The target was a glyoxalase from Flavobacteriales.

Target sequence: MLTQQNKSAKFGIFITLAGNCKEAFTFYQSCFGGELSFEILEMPLNQYPNKPVISGSLISERIVLHGSDLVHDEGYQKGNHLAIYFPCLNISERYRLIIQLVGDIKEPSLETKKQRLIEITDLFGVRWILGLVHEK

Starting antibody Fv, with VH and VL each numbered sequentially: VH: QVQLVQSGAEVKKPGASVKVSCKASGYTLTGPFAHWVRQAPGQGLEWMGRINIFGSNIKYAPRLQDRVTMTRDTSTSTVYMELSSLRSEDTAVYYCARVNLFLLAIEYWGQGTTVTVSS VL: DVVMTQSPLSLPVTLGQPASISCKSSQSLLNTYDINPLNWFQQRPGQSPRRLIYEASNRDSGVPDRFSGSGSGTDFTLKISRVEAEDVGVYYCMQDRVIPYTFGQGTRLEIK

The two are predicted to dock like this:
Amino acid sequence: MLTQQNKSAKFGIFITLAGNCKEAFTFYQSCFGGELSFEILEMPLNQYPNKPVISGSLISERIVLHGSDLVHDEGYQKGNHLAIYFPCLNISERYRLIIQLVGDIKEPSLETKKQRLIEITDLFGVRWILGLVHEK
Amino acid sequence: QVQLVQSGAEVKKPGASVKVSCKASGYTLTGPFAHWVRQAPGQGLEWMGRINIFGSNIKYAPRLQDRVTMTRDTSTSTVYMELSSLRSEDTAVYYCARVNLFLLAIEYWGQGTTVTVSS
Amino acid sequence: DVVMTQSPLSLPVTLGQPASISCKSSQSLLNTYDINPLNWFQQRPGQSPRRLIYEASNRDSGVPDRFSGSGSGTDFTLKISRVEAEDVGVYYCMQDRVIPYTFGQGTRLEIK
């Protein structure tokens, strides 16, 4: 029996990766929960030691991410123009998420705890801006 | 449900090395840190180290840092602990442990691996 | 290293009676988020440890409500309101604030 997928349009963030999309999205699942889906090129390419991801997604309650290894032949460039905004429910969730995304357990300073917005770069070089839901 | 399955018991001579594996099976939704903890016969628990399974962040107990090496293989959901220059006091049950997805505290434990060091 | 000191180390208890285990740390565990990274584990004979309490006072899923944790800073307590036969084993506190992470010596709970 075929199940018909919901066809409503959804906004998402697209992350360009360079051969490690499957590892990166497995990591994001460990941070946010949710469901992974990958469409994989079944043959390796010379520039990628593993089979590259044609299209990948993480769909969770709080975030939807999409990505691919195959968007740019020349690779990606990191800039400071964009970051993913994530409004954390409270300070405790933000602390936990910082540790998970950075991949290291470090207590922040009291000044960092009080910041409205906290910028981090995760293990895969993606920039995040972490806020609080009820910030005034 | 998370299951952590460790490699089997080992008997070693002093001066040798042992490598213990720990595979997460059936379900992969745990947090990013794996720990190794050991327990000598009739003794308490000793933390050996922590590894981030998605990155290179590894922290070792200072007493063991010269002899312990922790590695991981994300393609097989497996972490490893290698202890070199074994001594009789390294005789212990070695546990792997993983943190909860939404917490940073140890929640899940492997079944333990008995390592016996005898001449 | 943060030293975790449990007392008593041996705890014979009559079935149905309360039990209390103290855990003291050599320095405050209260972090900048007002959380105490202090855990309690139960190890039944021949088994792997099992988490009972995390962050000093939060009971893990599936742990009976007769178990409770309390305390802050340097002084922590695990209480069992009514000891049952299945509670026999060794209880460990553990701090996970400061590397190396450290355990108390263990408290062996036995039925009289």

All structures and binding effects here came from computation, not measurement.

Trial 1 made VH T28S, T30L and F102G. VH Thr28 had no steady contact, Thr30 grazed target Ser30, and the Phe102 backbone hydrogen-bonded to target Arg96. Scoring predicted better binding, so this became the parent, the base for further swaps. The new residues touched little, but VH Leu101 gained target Cys31 and Phe32, and VL Glu55 formed a salt bridge with target Arg96. Removing the bulky ring may have let its neighbours settle.

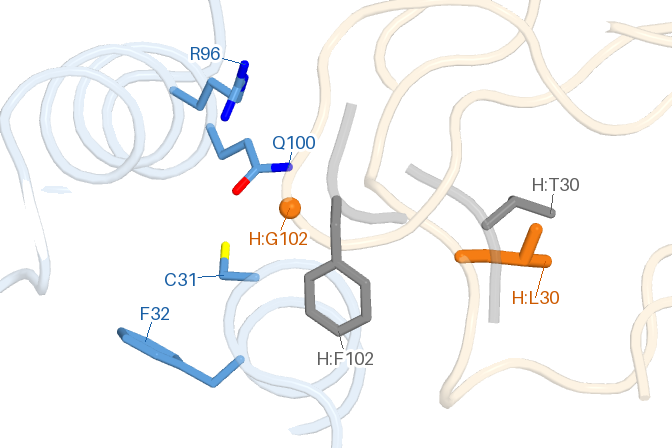
VH F102G and T30L with target Cys31, Phe32, Arg96 and Gln100 (old side chains gray, new orange, target blue). Each close-up shows one of several predicted models, with close polar atoms joined by dashes; the description keeps to bonds found in a majority of the models.

Trial 2 tried VH S28T, F33M and R50K. VH Ser28 was peripheral, Phe33 lay against target Ile99 and Gly103 to Ile105, and VH Arg50 paired with target Asp104. The interface was rated likely far worse than the parent's. No reliable complex emerged to explain why.

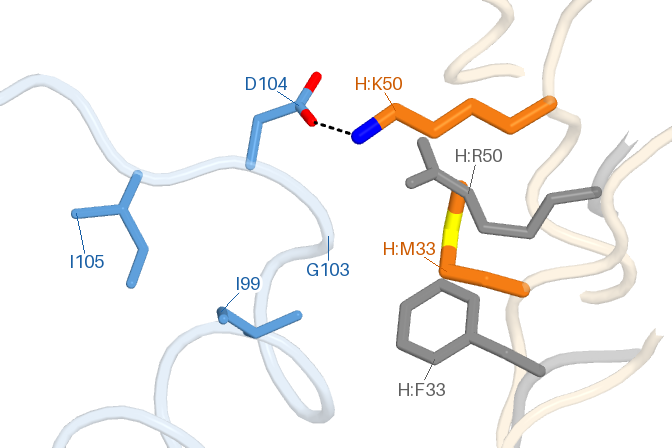
VH F33M and R50K with target Ile99, Gly103, Asp104 and Ile105.

Trial 3 combined VH Y27F, L30K and R50F with VL Y33N. The first two sites touched little, VH Arg50 held its salt bridge, and VL Tyr33 nestled among target Ile91, Tyr95, Pro108 and Lys113. The predicted effect was to weaken binding greatly. The binding geometry was uncertain, though a small amide would plausibly fill that hollow poorly.

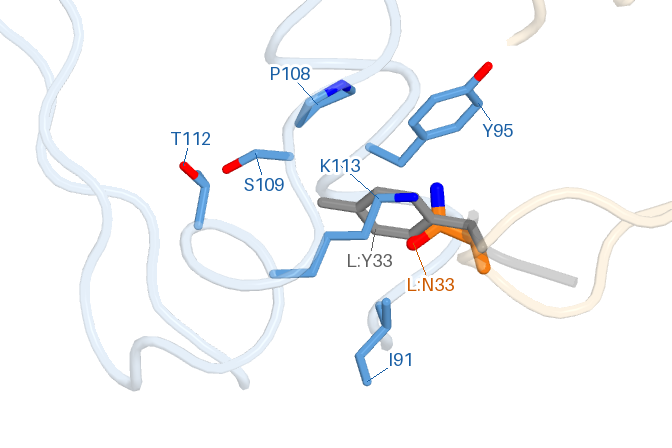
VL Y33N with target Ile91, Tyr95, Pro108 and Lys113.

Trial 4 made VH F33G, F54T, G102Q and L104I. VH Phe33 covered the target's Ile105 loop, and VH Phe54 met target Thr26, Phe27 and Ser30. VH Gly102 and Leu104 sat by target Arg96. In simulations, the variant was predicted to bind far less favorably than the parent. It found no dependable placement, perhaps because two aromatic contacts went at once.

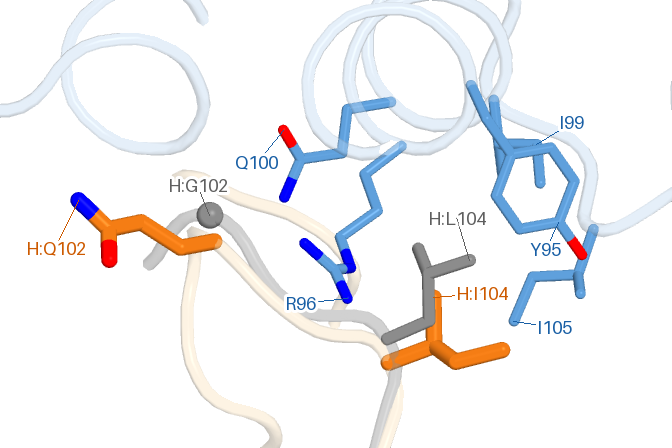
VH L104I and G102Q, laid onto the parent's pose, with target Tyr95, Arg96, Ile99 and Gln100.

Trial 5 brought VH F33W, N57S and L101Y, plus VL T32D. VH Phe33 and Asn57 both touched target Asp104, VH Leu101 lay along target Ser30 to Gly33, and the VL Thr32 backbone bonded to target Lys113. With these swaps, binding was expected to be better, and the variant became the parent. The new residues kept most old partners, and VL Asp32 added target Leu110 despite sitting near the like-charged target Glu107. Larger rings may have covered their patches more fully, but no swap was tested alone.

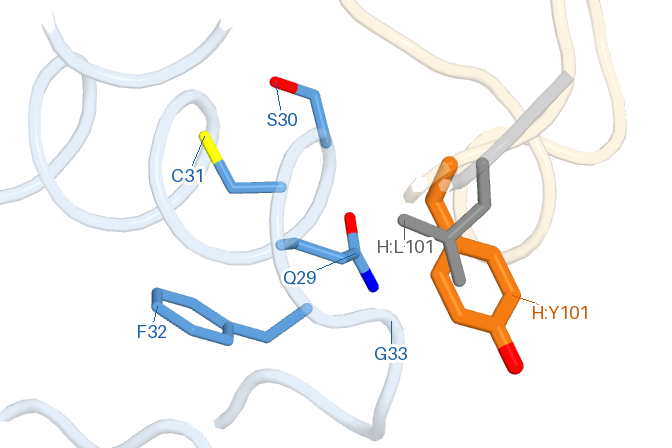
VH L101Y with target Gln29 to Gly33.

Trial 6 tried VH S28R and F54N with VL Y33F. VH Ser28 skimmed the edge, VH Phe54 rested on the target's Phe27 helix, and VL Tyr33 occupied its hollow. Scoring predicted far poorer binding. Without a trustworthy structure, lost helix packing was only a possible cause.

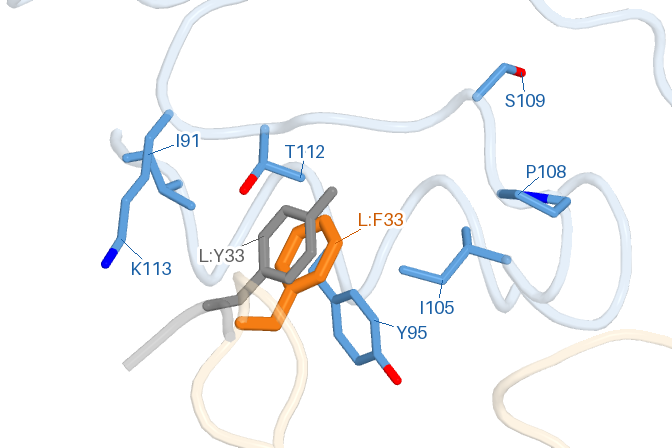
VL Y33F with target Ile91, Tyr95, Pro108 and Lys113.

Trial 7 made VH W33L, N52W and G55F, plus VL R97D. VH Trp33 covered target Gly103 to Ile105, VH Asn52 and Gly55 brushed target Leu123, and VL Arg97 paired with target Glu107. The modelled interface was far worse than the parent's. Both new rings found packing around target Gly103, but VH Leu33 and VL Asp97 made no steady contact. The additions apparently could not replace the tryptophan and the salt bridge.

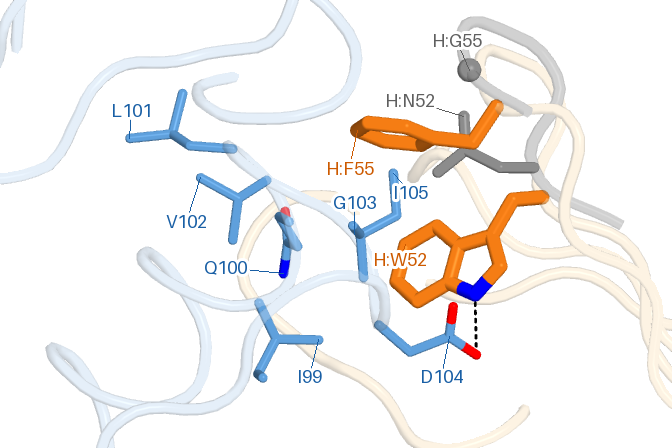
VH N52W and G55F with target Ile99 to Ile105.

Trial 8 combined VH N52S with VL N31S, Y33F and Y101N. Only VL Tyr33, in its hollow, had made substantial contact. The computed effect was to weaken binding sharply. VL Phe33 stayed in place, but VH Ser52 and VL Asn101 lost touch, and VH Trp33 came off target Asp104 and Ile105. Those lightly touching positions may have supported the tryptophan.

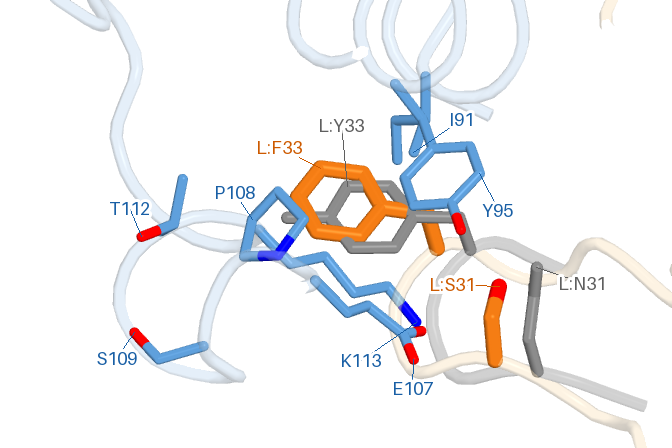
VL Y33F and N31S with target Ile91, Tyr95, Glu107, Pro108 and Lys113.

Trial 9 made VH L103E and E107A with VL Y33W and P37F. VH Leu103 leaned on target Arg96 and VL Tyr33 sat in the hollow, while the other two had no steady contact. In simulations, the variant was predicted to bind more favorably than the parent, which it replaced. VL Trp33 additionally reached target Ile98 and Ile118, VL Phe37 met target Tyr95, and the VH Glu103 backbone bonded to target Gln100. Fuller hydrophobic packing around the hollow probably contributed.

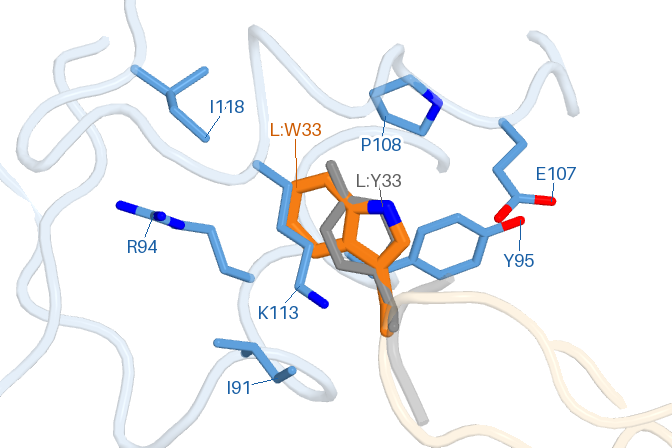
VL Y33W with target Ile91, Tyr95, Pro108, Lys113 and Ile118.

Trial 10 tried VH G31D and Y101S with VL N31D. VH Gly31 grazed target Ser30, VH Tyr101 covered target Ser30, Phe32 and Gly33, and VL Asn31 touched target Glu107. With these swaps, binding was expected to be far poorer. No convincing complex formed; losing a ring and placing another acid beside a glutamate were both plausible causes.

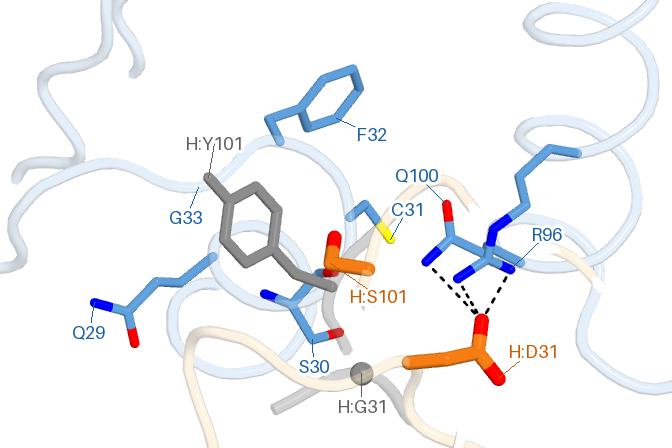
VH Y101S and G31D with target Gln29 to Gly33.

Trial 11 made VH S57Y and Y101Q with VL R97N. VH Ser57 hydrogen-bonded to target Asp104, VH Tyr101 covered the target's Phe32 patch, and VL Arg97 paired with target Glu107. Scoring predicted poorer binding. VH Gln101 bonded to the target Gln29 backbone but covered less surface, while VH Tyr57 packed without the hydrogen bond. The salt bridge vanished too, and any of these losses could have mattered.

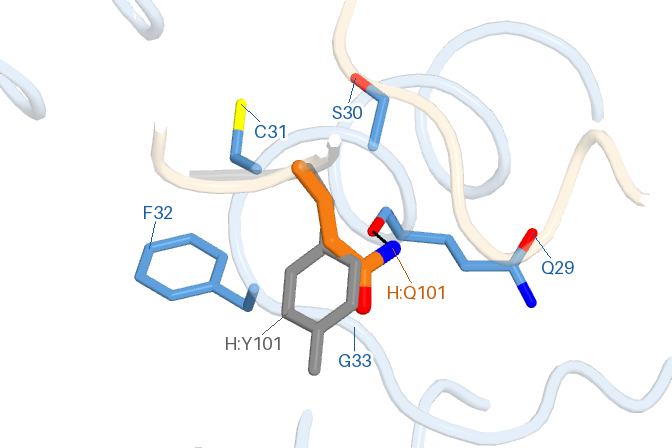
VH Y101Q with target Gln29 to Gly33.

Trial 12 combined VH P32T and R50I with VL I35Q and E55D. VH Pro32 touched target Ser30 and Gln100, and VH Arg50 by now only rested on target Ile105. Both VL residues contacted target Arg96. The interface was rated likely equal to the parent's, and the parent stayed. VH Ile50 kept the packing, and a hydrogen bond from VL Gln35 to target Arg96 may have offset the salt bridge that the shorter VL Asp55 lost.

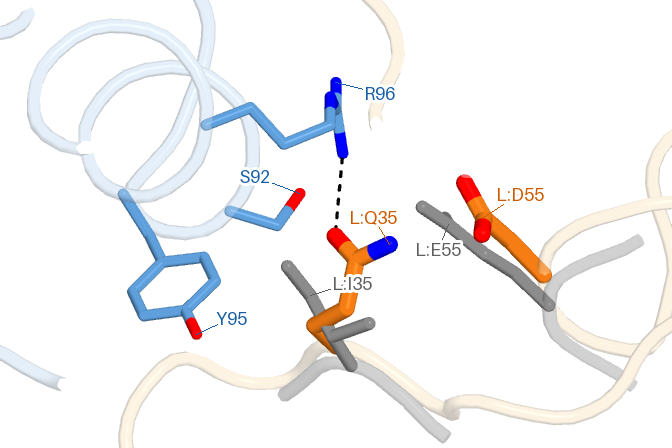
VL I35Q and E55D with target Ser92, Tyr95 and Arg96.

Trial 13 made VH W33F with VL D32S and W33Y. VH Trp33 hydrogen-bonded to target Gln100, VL Asp32 sat near target Glu107, and VL Trp33 filled the hollow. The predicted effect was to weaken binding. VL Ser32 traded repulsion for a hydrogen bond, but VH Phe33 lost the bond to target Gln100, and VL Tyr33 missed target Ile91, Ile98 and Ile118. The smaller rings probably cost more than serine returned.

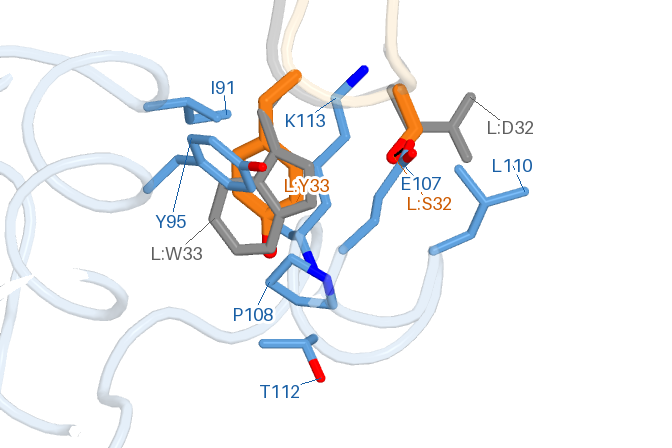
VL W33Y and D32S with target Ile91, Tyr95, Glu107, Leu110 and Lys113.

Trial 14 tried VH R50G with VL N31Y, W33Y and I35V. The old residues touched, respectively, the target's Ile105, its Glu107, its hollow, and its Ser92, Tyr95 and Arg96. In simulations, the variant was predicted to bind less favorably than the parent. VH Gly50 and VL Tyr33 had no steady contact, while VL Tyr31 took over target Tyr95 and Lys113, suggesting that the VL loop had shifted.

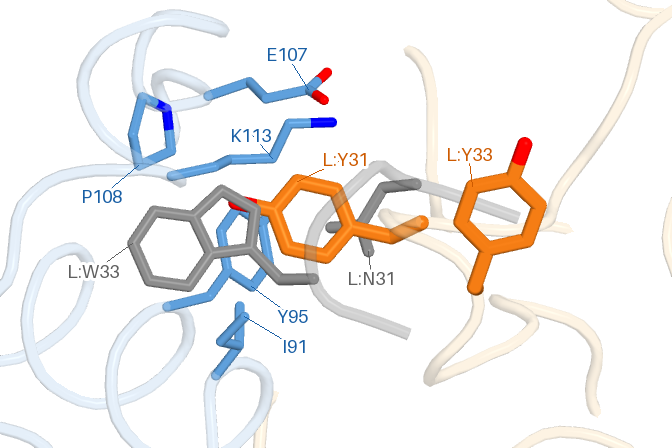
VL W33Y and N31Y, with the parent laid onto the new pose, beside target Ile91, Tyr95, Glu107 and Lys113.

Trial 15 repeated VH W33F and VL D32S and W33Y, adding VH E103D where the backbone had bonded to target Gln100. With these swaps, binding was expected to be comparable, and the parent stayed. VL Tyr33 hydrogen-bonded to the backbone of target Pro108, Ser109 and Lys113, and the VH Tyr101 and Gly102 backbones bonded to target Arg96. As the only difference from trial 13, VH Asp103 recovered that trial's predicted loss, perhaps by letting its loop reseat.

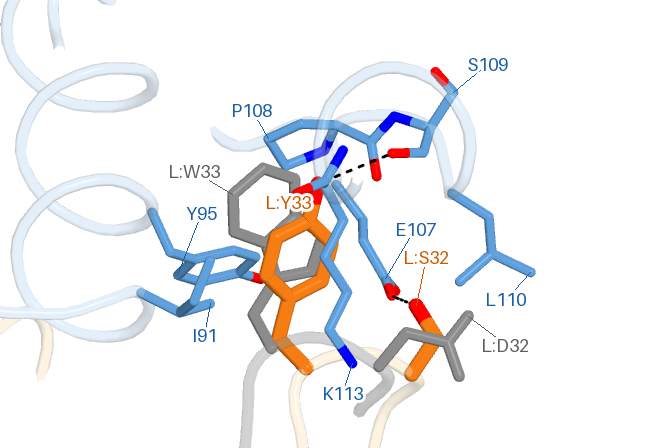
VL W33Y and D32S with target Tyr95, Glu107, Pro108, Ser109 and Lys113.

The best design came from trial 9 and was predicted to bind far better than the start. It carried VH T28S, T30L, F33W, N57S, L101Y, F102G, L103E and E107A, with VL T32D, Y33W and P37F.

Final sequence: VH: QVQLVQSGAEVKKPGASVKVSCKASGYSLLGPWAHWVRQAPGQGLEWMGRINIFGSSIKYAPRLQDRVTMTRDTSTSTVYMELSSLRSEDTAVYYCARVNYGELAIAYWGQGTTVTVSS VL: DVVMTQSPLSLPVTLGQPASISCKSSQSLLNDWDINFLNWFQQRPGQSPRRLIYEASNRDSGVPDRFSGSGSGTDFTLKISRVEAEDVGVYYCMQDRVIPYTFGQGTRLEIK

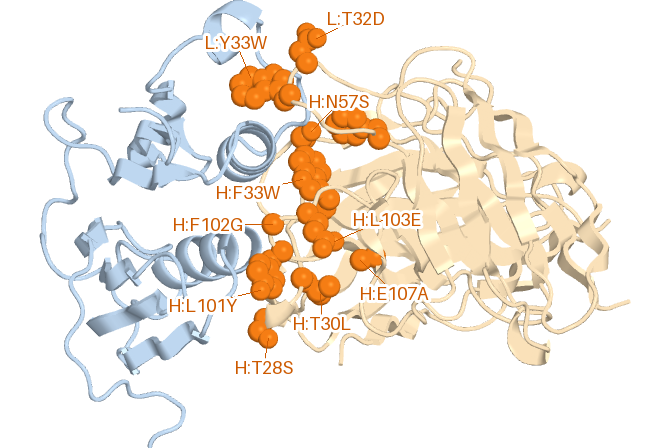
The final complex, with the target pale blue, the binder pale orange and side chains changed from the start as orange spheres.

Overall, the predictions favored aromatic side chains on the target's main patches: VL Trp33 in the hollow by target Tyr95, VH Trp33 on target Gly103 to Ile105, and VH Phe54 and Tyr101 around target Ser30. Around these, they favored glycine at VH 102, a small hydrogen-bonding residue at VH 57 for target Asp104, and complementary charges, with VL Arg97 facing target Glu107 and VL Glu55 facing target Arg96. That last salt bridge appeared replaceable, as did arginine at VH 50, and smaller rings at both 33 positions broke even alongside VL Ser32 and VH Asp103. The changes to avoid were replacing the aromatic anchors with non-aromatic residues and removing VL Arg97, though these were only ever tried alongside other swaps.